Student: What is the target?

Tutor: It is a chemotaxis phosphatase CheX-like domain-containing protein from Phycisphaerales, possibly just one domain of it.

Student: The target sequence is: MQLEHTQSMNDVFCRVMESLAFYFVDPIDPHTIDIQRDMAVPYRKVSMRFEGPHVGNVILYLPQSAFSTIWANMLGVDEADPQSQEQQNDAICEILNVICGQLLTEIWGTDPVFDLCIPDMQDIDSANLSDVLTHPSTCSFNSDDGLILLEMIVDQTS

The starting minibinder, with 63 residues, is: PIIYINYKDEDDEDDEDDEEIEELVRELRARGVDIEVRKQRAPGGVKRLKRFLILILERFLRQ

Predicted starting complex, target first:
């Protein structure tokens, strides 16, 4: 789970967001991030569990405003309907499914079979993310809505 | 290709849904979006996948 996965994570995230959501992001060095300066907006954590020959989570830390921006982009409108939160959440879940599927395939190939769980979503305080920023498998991106973090955790087997 | 792992929908094993998914994927590929759908054992919804693919395709059709 070393440096080689970080490049795949950067490439997959950028490609998937652009292709499916017309949402453009730029990878940045997470060591340059100051949480209080750079992540002072409301955030949500979206975590997808994968289970199979390897077990772990793919976790997206996303500004709340990005949910509506991404949905509006997918619809081709200027602003999301204020009452569309359920659709916004569903779209992010399906996008994370694609990101997770692509990462699993790039890392372990097409032969392993994985079960993907429905993502868990929760509001979070970005002040609690300092450990995430130091994790070796965390990627960070600039977006119009703020910084986005993508973390991959592979559980150790004894 | 962009890999989507379809959640198995325990309520819905409909051949009509499978044909609709295949048609949507074909239309997306014609427009340069190469999505591969892998059926897995995870709980999920064919309805959610179909809705997602329709959304993506409609965006391309509307511009």
């Amino acid at each position: 789970m070393q440096l080689e996965h970080t490049q795949s994570m950067n490439d997959v995230f950028c490609r998937v967001m652009e292709s499916l959501a017309f949402y453009f992001v730029d990878p940045i060095d997470p060591h340059t991030i100051d949480i209080q300066r750079d992540m002072a907006v409301p955030y949500r954590k979206v975590s997808m569990r994968f289970e199979g020959p390897h077990v772990g989570n793919v976790i997206l830390y996303l500004p709340q405003s990005a949910f509506s921006t991404i949905w509006a982009n997918m619809l081709g409108v200027d602003e999301a309907d204020p009452q569309s939160q359920e659709q916004q959440n569903d779209a992010i879940c399906e996008i994370l499914n694609v990101i997770c599927g692509q990462l699993l395939t790039e890392i372990w190939g097409t032969d392993p079979v994985f079960d993907l769980c429905i993502p868990d979503m929760q509001d979070i305080d970005s002040a609690n993310l300092s450990d995430v920023l130091t994790h070796p498998s965390t990627c960070s991106f600039n977006s119009d809505d703020g910084l986005i973090l993508l973390e991959m955790i592979v559980d150790q087997t004894s | 290709p962009i890999i989507y792992i379809n959640y198995k929908d325990e309520d819905d094993e409909d051949d009509e849904d499978d044909e609709e998914i295949e048609e949507l994927v074909r239309e997306l590929r014609a427009r340069g979006v190469d999505i591969e759908v892998r059926k897995q054992r995870a709980p999920g919804g064919v309805k959610r996948l179909k809705r997602f693919l329709i959304l993506i395709l409609e965006r391309f059709l509307r511009q």

Where do they meet?

Tutor: The target's site includes a helical stretch from D90 to T105, the strand D115 to C117, and a largely nonpolar patch around L20, F22, W71 and M74. All structures and effects here are predictions, with no binding measurements behind them. Each mutant is compared with the parent, the best design so far.

Student: In a binder loop, Y7 rests against target M48. What does Y to F at position 7 do?

Tutor: It is predicted to bind much worse, with no reliable placement on the target. F keeps the ring but lacks the hydroxyl, so that group probably matters.

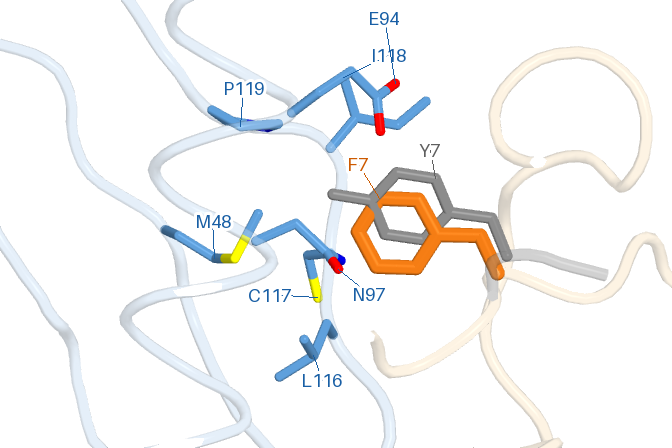
Y to F at position 7 near target M48, E94 and N97, with the old side chain gray, the new one orange and target residues blue. In every panel, a dashed line is a polar contact in that particular model; the discussion ignores those that don't recur across predictions.

Student: I56, in the binder's second helix, contacts target L20. What about I to A at position 56?

Tutor: That is expected to reduce affinity sharply, and the binding arrangement becomes uncertain. A may be too small to fill this nonpolar space.

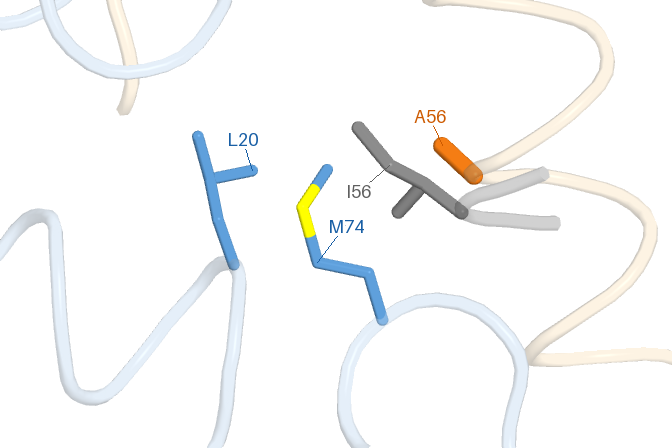
I to A at position 56, with target L20 and M74.

Student: Y4, on the binder's first strand, hydrogen-bonds to target E94 and lies against E94, N97 and V98. And Y to L at position 4?

Tutor: The predicted effect is strongly negative, and no dependable complex emerges. L offers neither a flat ring nor a hydrogen-bond donor, and either loss could matter.

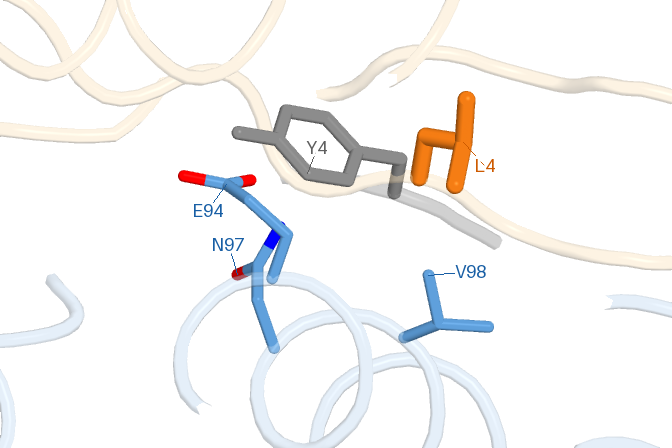
Y to L at position 4, with target E94, N97 and V98.

Student: Suppose I to F at position 3 joins Y to S at position 4. Y4 has those same partners, while I3 contacts target G101 and Q102, with a backbone hydrogen bond to Q102.

Tutor: The pair is predicted to bind worse, in an uncertain position. F might crowd the helix and S might fall short of E94, but their effects cannot be separated.

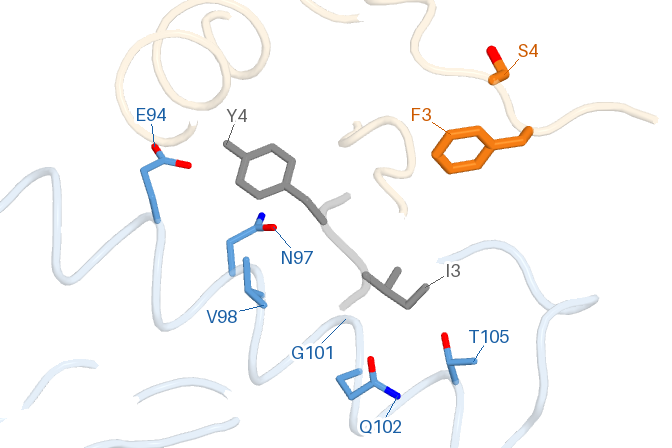
I to F at position 3 and Y to S at position 4, overlaid on the parent's pose, with target E94, N97, G101 and Q102.

Student: The binder's loop residue Q40 only grazes target V113 and F114. How does Q to N at position 40 fare?

Tutor: It is expected to enhance affinity and becomes the parent. N40 sits against target D115. Binder K8 and D9 gain contact with target C117, and D9 hydrogen-bonds to the I118 backbone, though binder Y4, I5 and R38 lose some contacts. The shorter amide may let the binder settle closer to the target's strand.

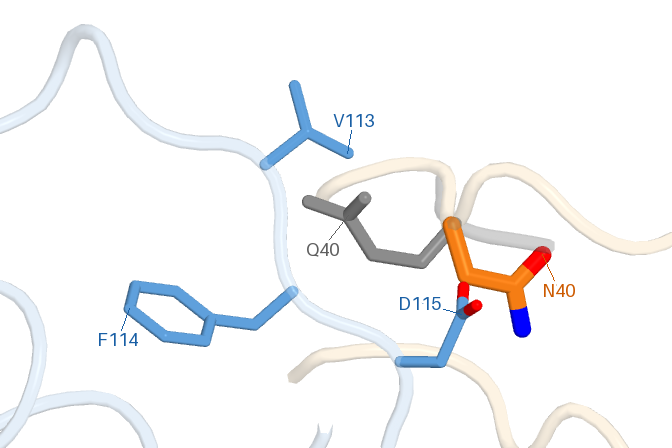
Q to N at position 40, with target V113, F114 and D115.

Student: Binder R48, in the second helix, forms salt bridges with target D90 and E94 and touches I118; I56 now just brushes L20. What about R to E at position 48 with I to L at position 56?

Tutor: Together they are predicted to bind far worse. E48 hardly reaches E94, L56 still only brushes L20, and binder D9 loses its hold on C117 and I118. Placing an acid beside two acids is a plausible cause, though neither edit is tested alone.

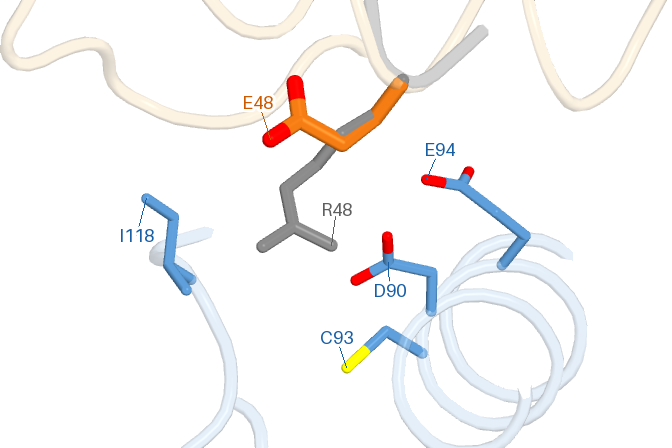
R to E at position 48, with target D90, C93, E94 and I118.

Student: R51, on that binder helix, also makes a salt bridge with target D90. What follows from R to D at position 51?

Tutor: The predicted effect is negative. D51 has no lasting target contact, and binder K8 and D9 leave C117, despite some added nonpolar contacts elsewhere. Losing the charge pair probably loosens the fit.

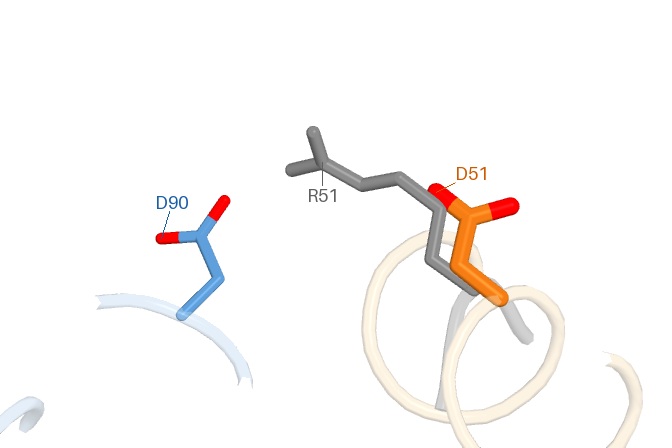
R to D at position 51, with target D90.

Student: Binder K8, in a loop, forms a salt bridge with target E51, contacts D115 and C117, and hydrogen-bonds backbone to backbone with L116. And K to T at position 8?

Tutor: Expect greatly reduced affinity. T8 keeps no steady contact, and neighboring Y7 loses its interactions with target M48, C93 and E94, although binder R38 and N40 gain hydrogen bonds. The long, positive side chain seems to anchor the loop.

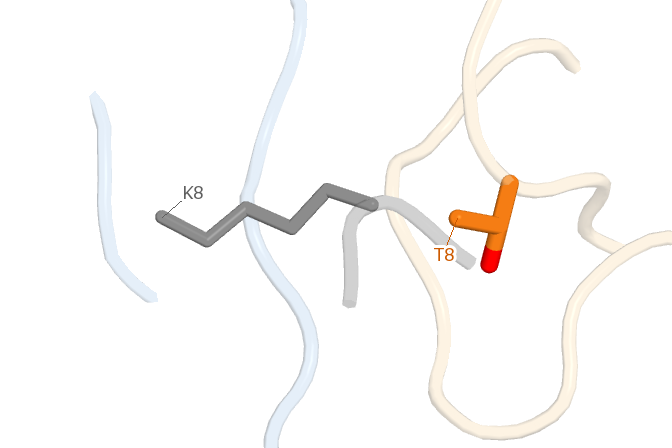
K to T at position 8, with the parent overlaid on the mutant's pose.

Student: Binder N40 rests on target D115. What does N to L at position 40 bring?

Tutor: A large drop in predicted affinity, without a trustworthy pose. L resembles N in size but is nonpolar, which likely suits an acidic neighbor poorly.

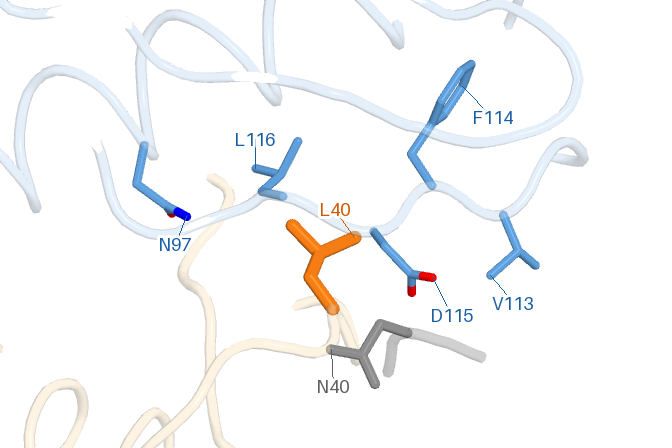
N to L at position 40, with target V113, F114 and D115.

Student: In the same binder loop, K39 skims target V113. What about K to T at position 39?

Tutor: This mutant is predicted to bind better and is the new parent. T39 has no persistent target contact, so the contacts leave the gain unexplained.

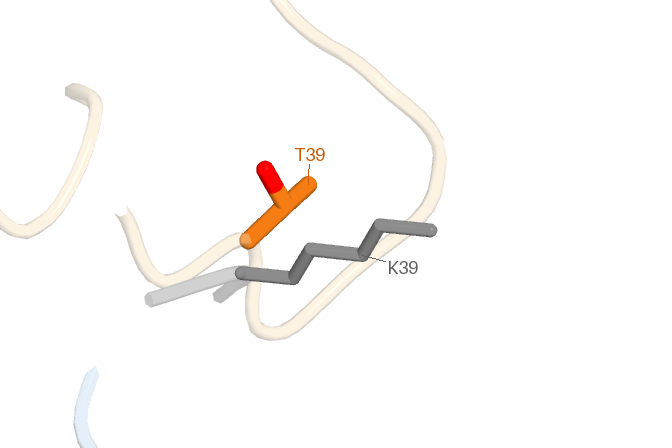
K to T at position 39.

Student: Binder Y4 still hydrogen-bonds to target E94 and lies against E94 and N97. What happens with Y to F at position 4?

Tutor: Affinity is expected to fall steeply, and the placement is doubtful. Since the ring survives, this points to the hydroxyl and its bond with E94.

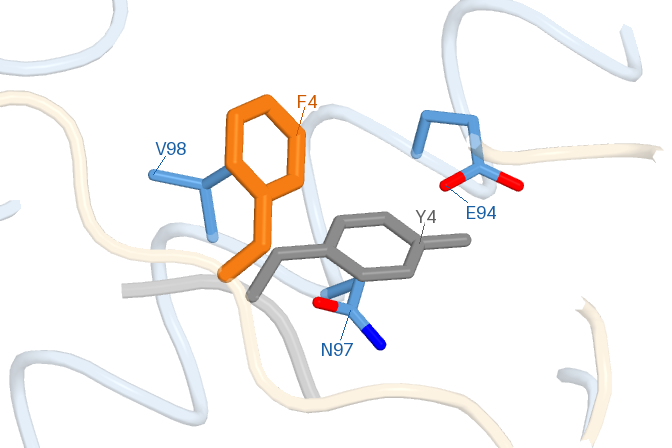
Y to F at position 4, with target E94, N97 and V98.

Student: Binder D9 contacts target C117 and I118 and hydrogen-bonds to the I118 backbone. And D to A at position 9?

Tutor: The predicted effect is heavily negative, with no settled pose. A's side chain cannot hydrogen-bond, so the loop may lose a tether.

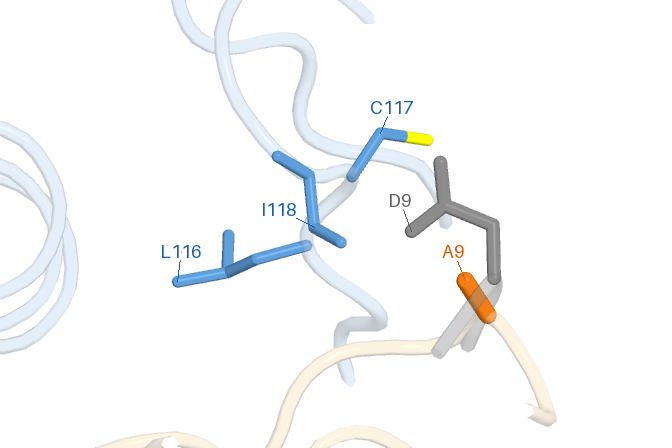
D to A at position 9, with target L116, C117 and I118.

Student: Binder I3 now lies against target G101 and T105. How about I to L at position 3?

Tutor: It is predicted to bind much worse. L3 keeps G101 but loses T105, and binder Y7 and D9 come off C117, despite gains for Y4, I5 and R38. I branches closer to the backbone, which favors strands and may fit this helix surface better.

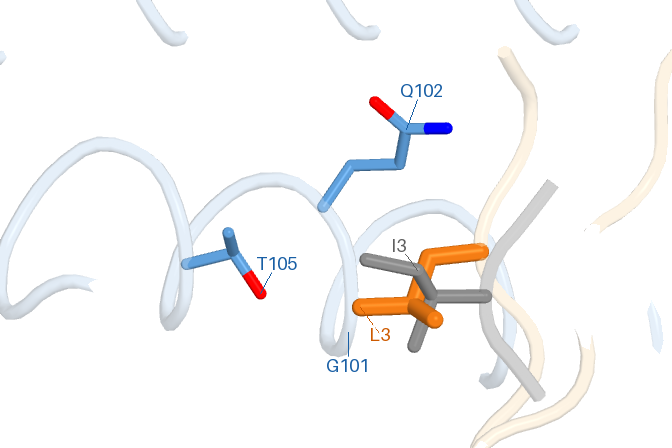
I to L at position 3, with target G101, Q102 and T105.

Student: R38, on the binder's second strand, lightly touches target T105 and T110. What of R to Q at position 38?

Tutor: That is expected to reduce affinity greatly. Q38 holds no contact, and distant binder R59 trades target N73 and G76 for the backbones of S19 and L20. The binder may shift, but such a faint original contact hardly explains the size of the loss.

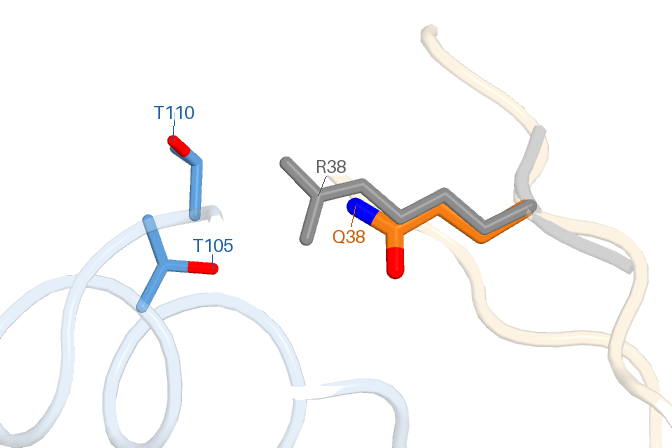
R to Q at position 38, with target T105 and T110.

Student: Back at binder R51 and its salt bridge to target D90, what does R to A at position 51 do?

Tutor: The predicted effect is strongly negative, and A51 makes no stable contact. Both neutral and acidic replacements lose, suggesting that the missing salt bridge matters more than repulsion.

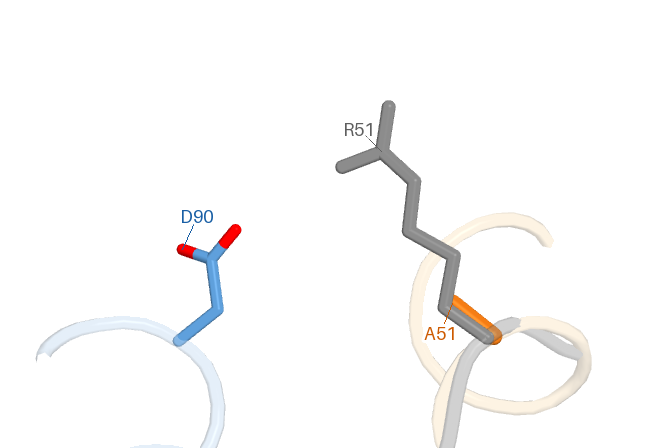
R to A at position 51, with target D90.

Student: Consider Y to F at position 4 with I to G at position 5. Y4 engages target E94 and N97; I5 contacts L116 and hydrogen-bonds to N97 through its backbone.

Tutor: This pair is predicted to bind far worse, with no convincing pose. G could loosen the strand, but the position 4 edit is already damaging alone, so G's share is unknown.

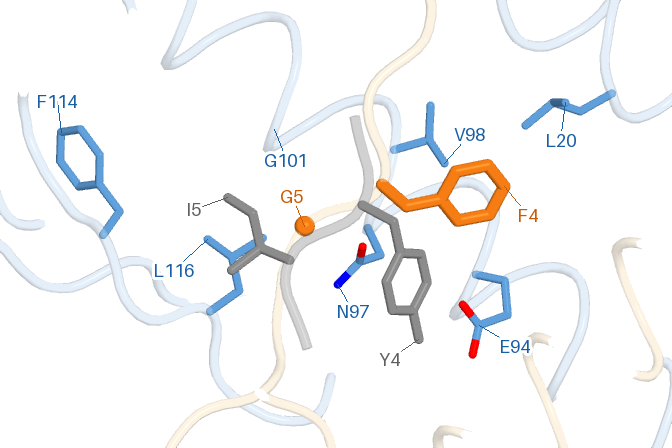
Y to F at position 4 and I to G at position 5, with target E94, N97 and L116.

Student: And Y to L at position 4 in the current parent, where Y4 meets target E94 and N97?

Tutor: Again it is expected to reduce affinity sharply, leaving the pose uncertain. Like F, L cannot supply the side-chain hydrogen bond that E94 appears to need.

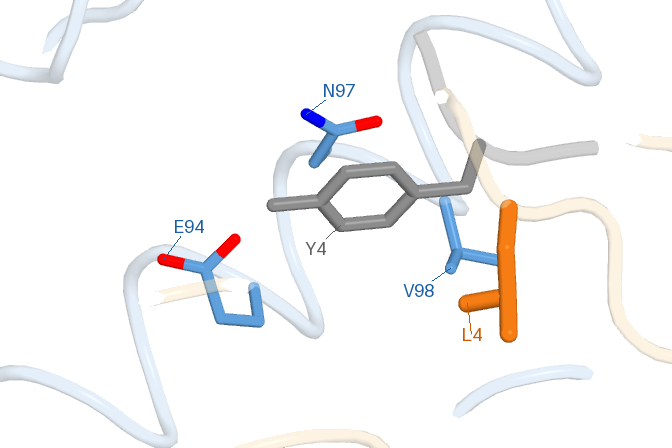
Y to L at position 4, overlaid on the parent's pose, with target E94, N97 and V98.

Student: The binder's loop residue E10 makes glancing contact with target I118. What about E to L at position 10?

Tutor: Predicted binding is much worse, and no reliable complex forms. The contacts do not explain this; perhaps the loop prefers a polar residue here.

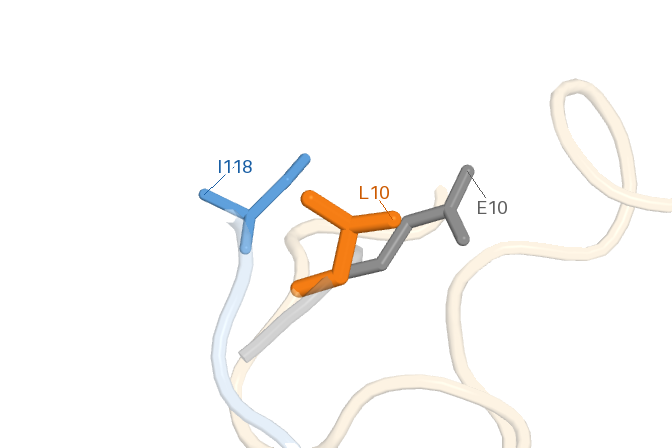
E to L at position 10, with target I118.

Student: Neither binder V46, in a loop, nor F60, in the second helix, steadily touches the target in this parent. What about V to S at position 46 with F to L at position 60?

Tutor: The predicted effect is positive, and both edits are kept. Neither new residue makes steady contact, but binder N40 gains a hydrogen bond to target D115. The benefit is probably indirect and cannot be assigned to either edit.

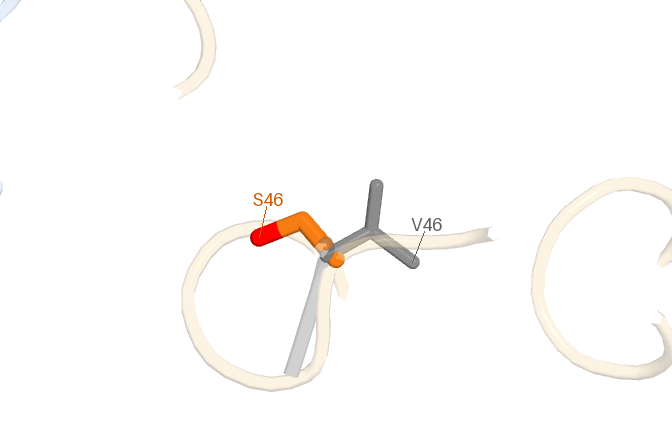
V to S at position 46.

Student: Which design comes out best overall?

Tutor: That mutant, which carries T39, N40, S46 and L60. It is predicted to bind far better than the start, with a confidently modelled interface. Its sequence is: PIIYINYKDEDDEDDEDDEEIEELVRELRARGVDIEVRTNRAPGGSKRLKRFLILILERLLRQ

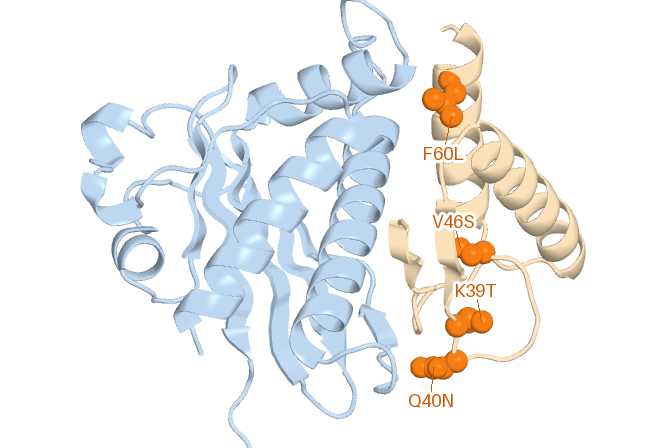
The final complex, with the target pale blue, the binder pale orange and side chains that differ from the start as orange spheres.

Student: So what does this target want from a binder?

Tutor: The predictions favor a strand and loop laid along the target's helix and strand. That means branched I3 against G101 and T105, with Y4 and Y7 both hydrogen-bonding to E94. K8 supplies a long positive side chain for target E51, D9 a hydrogen bond to the I118 backbone, and N40 a short amide for D115.

On the binder's helix, they favor positive R48 and R51 facing the acidic D90 and E94 region, and more bulk than A at position 56. Binder F52, L55 and R59 also cover the target around V98, W71 and M74, though no edit tests them.

They disfavor removing either tyrosine hydroxyl, stripping those positive charges, or putting L at binder positions 3, 10 or 40. Even lightly engaged residues such as R38 appear worth keeping, while the predicted gains come from edits at the margins of the interface.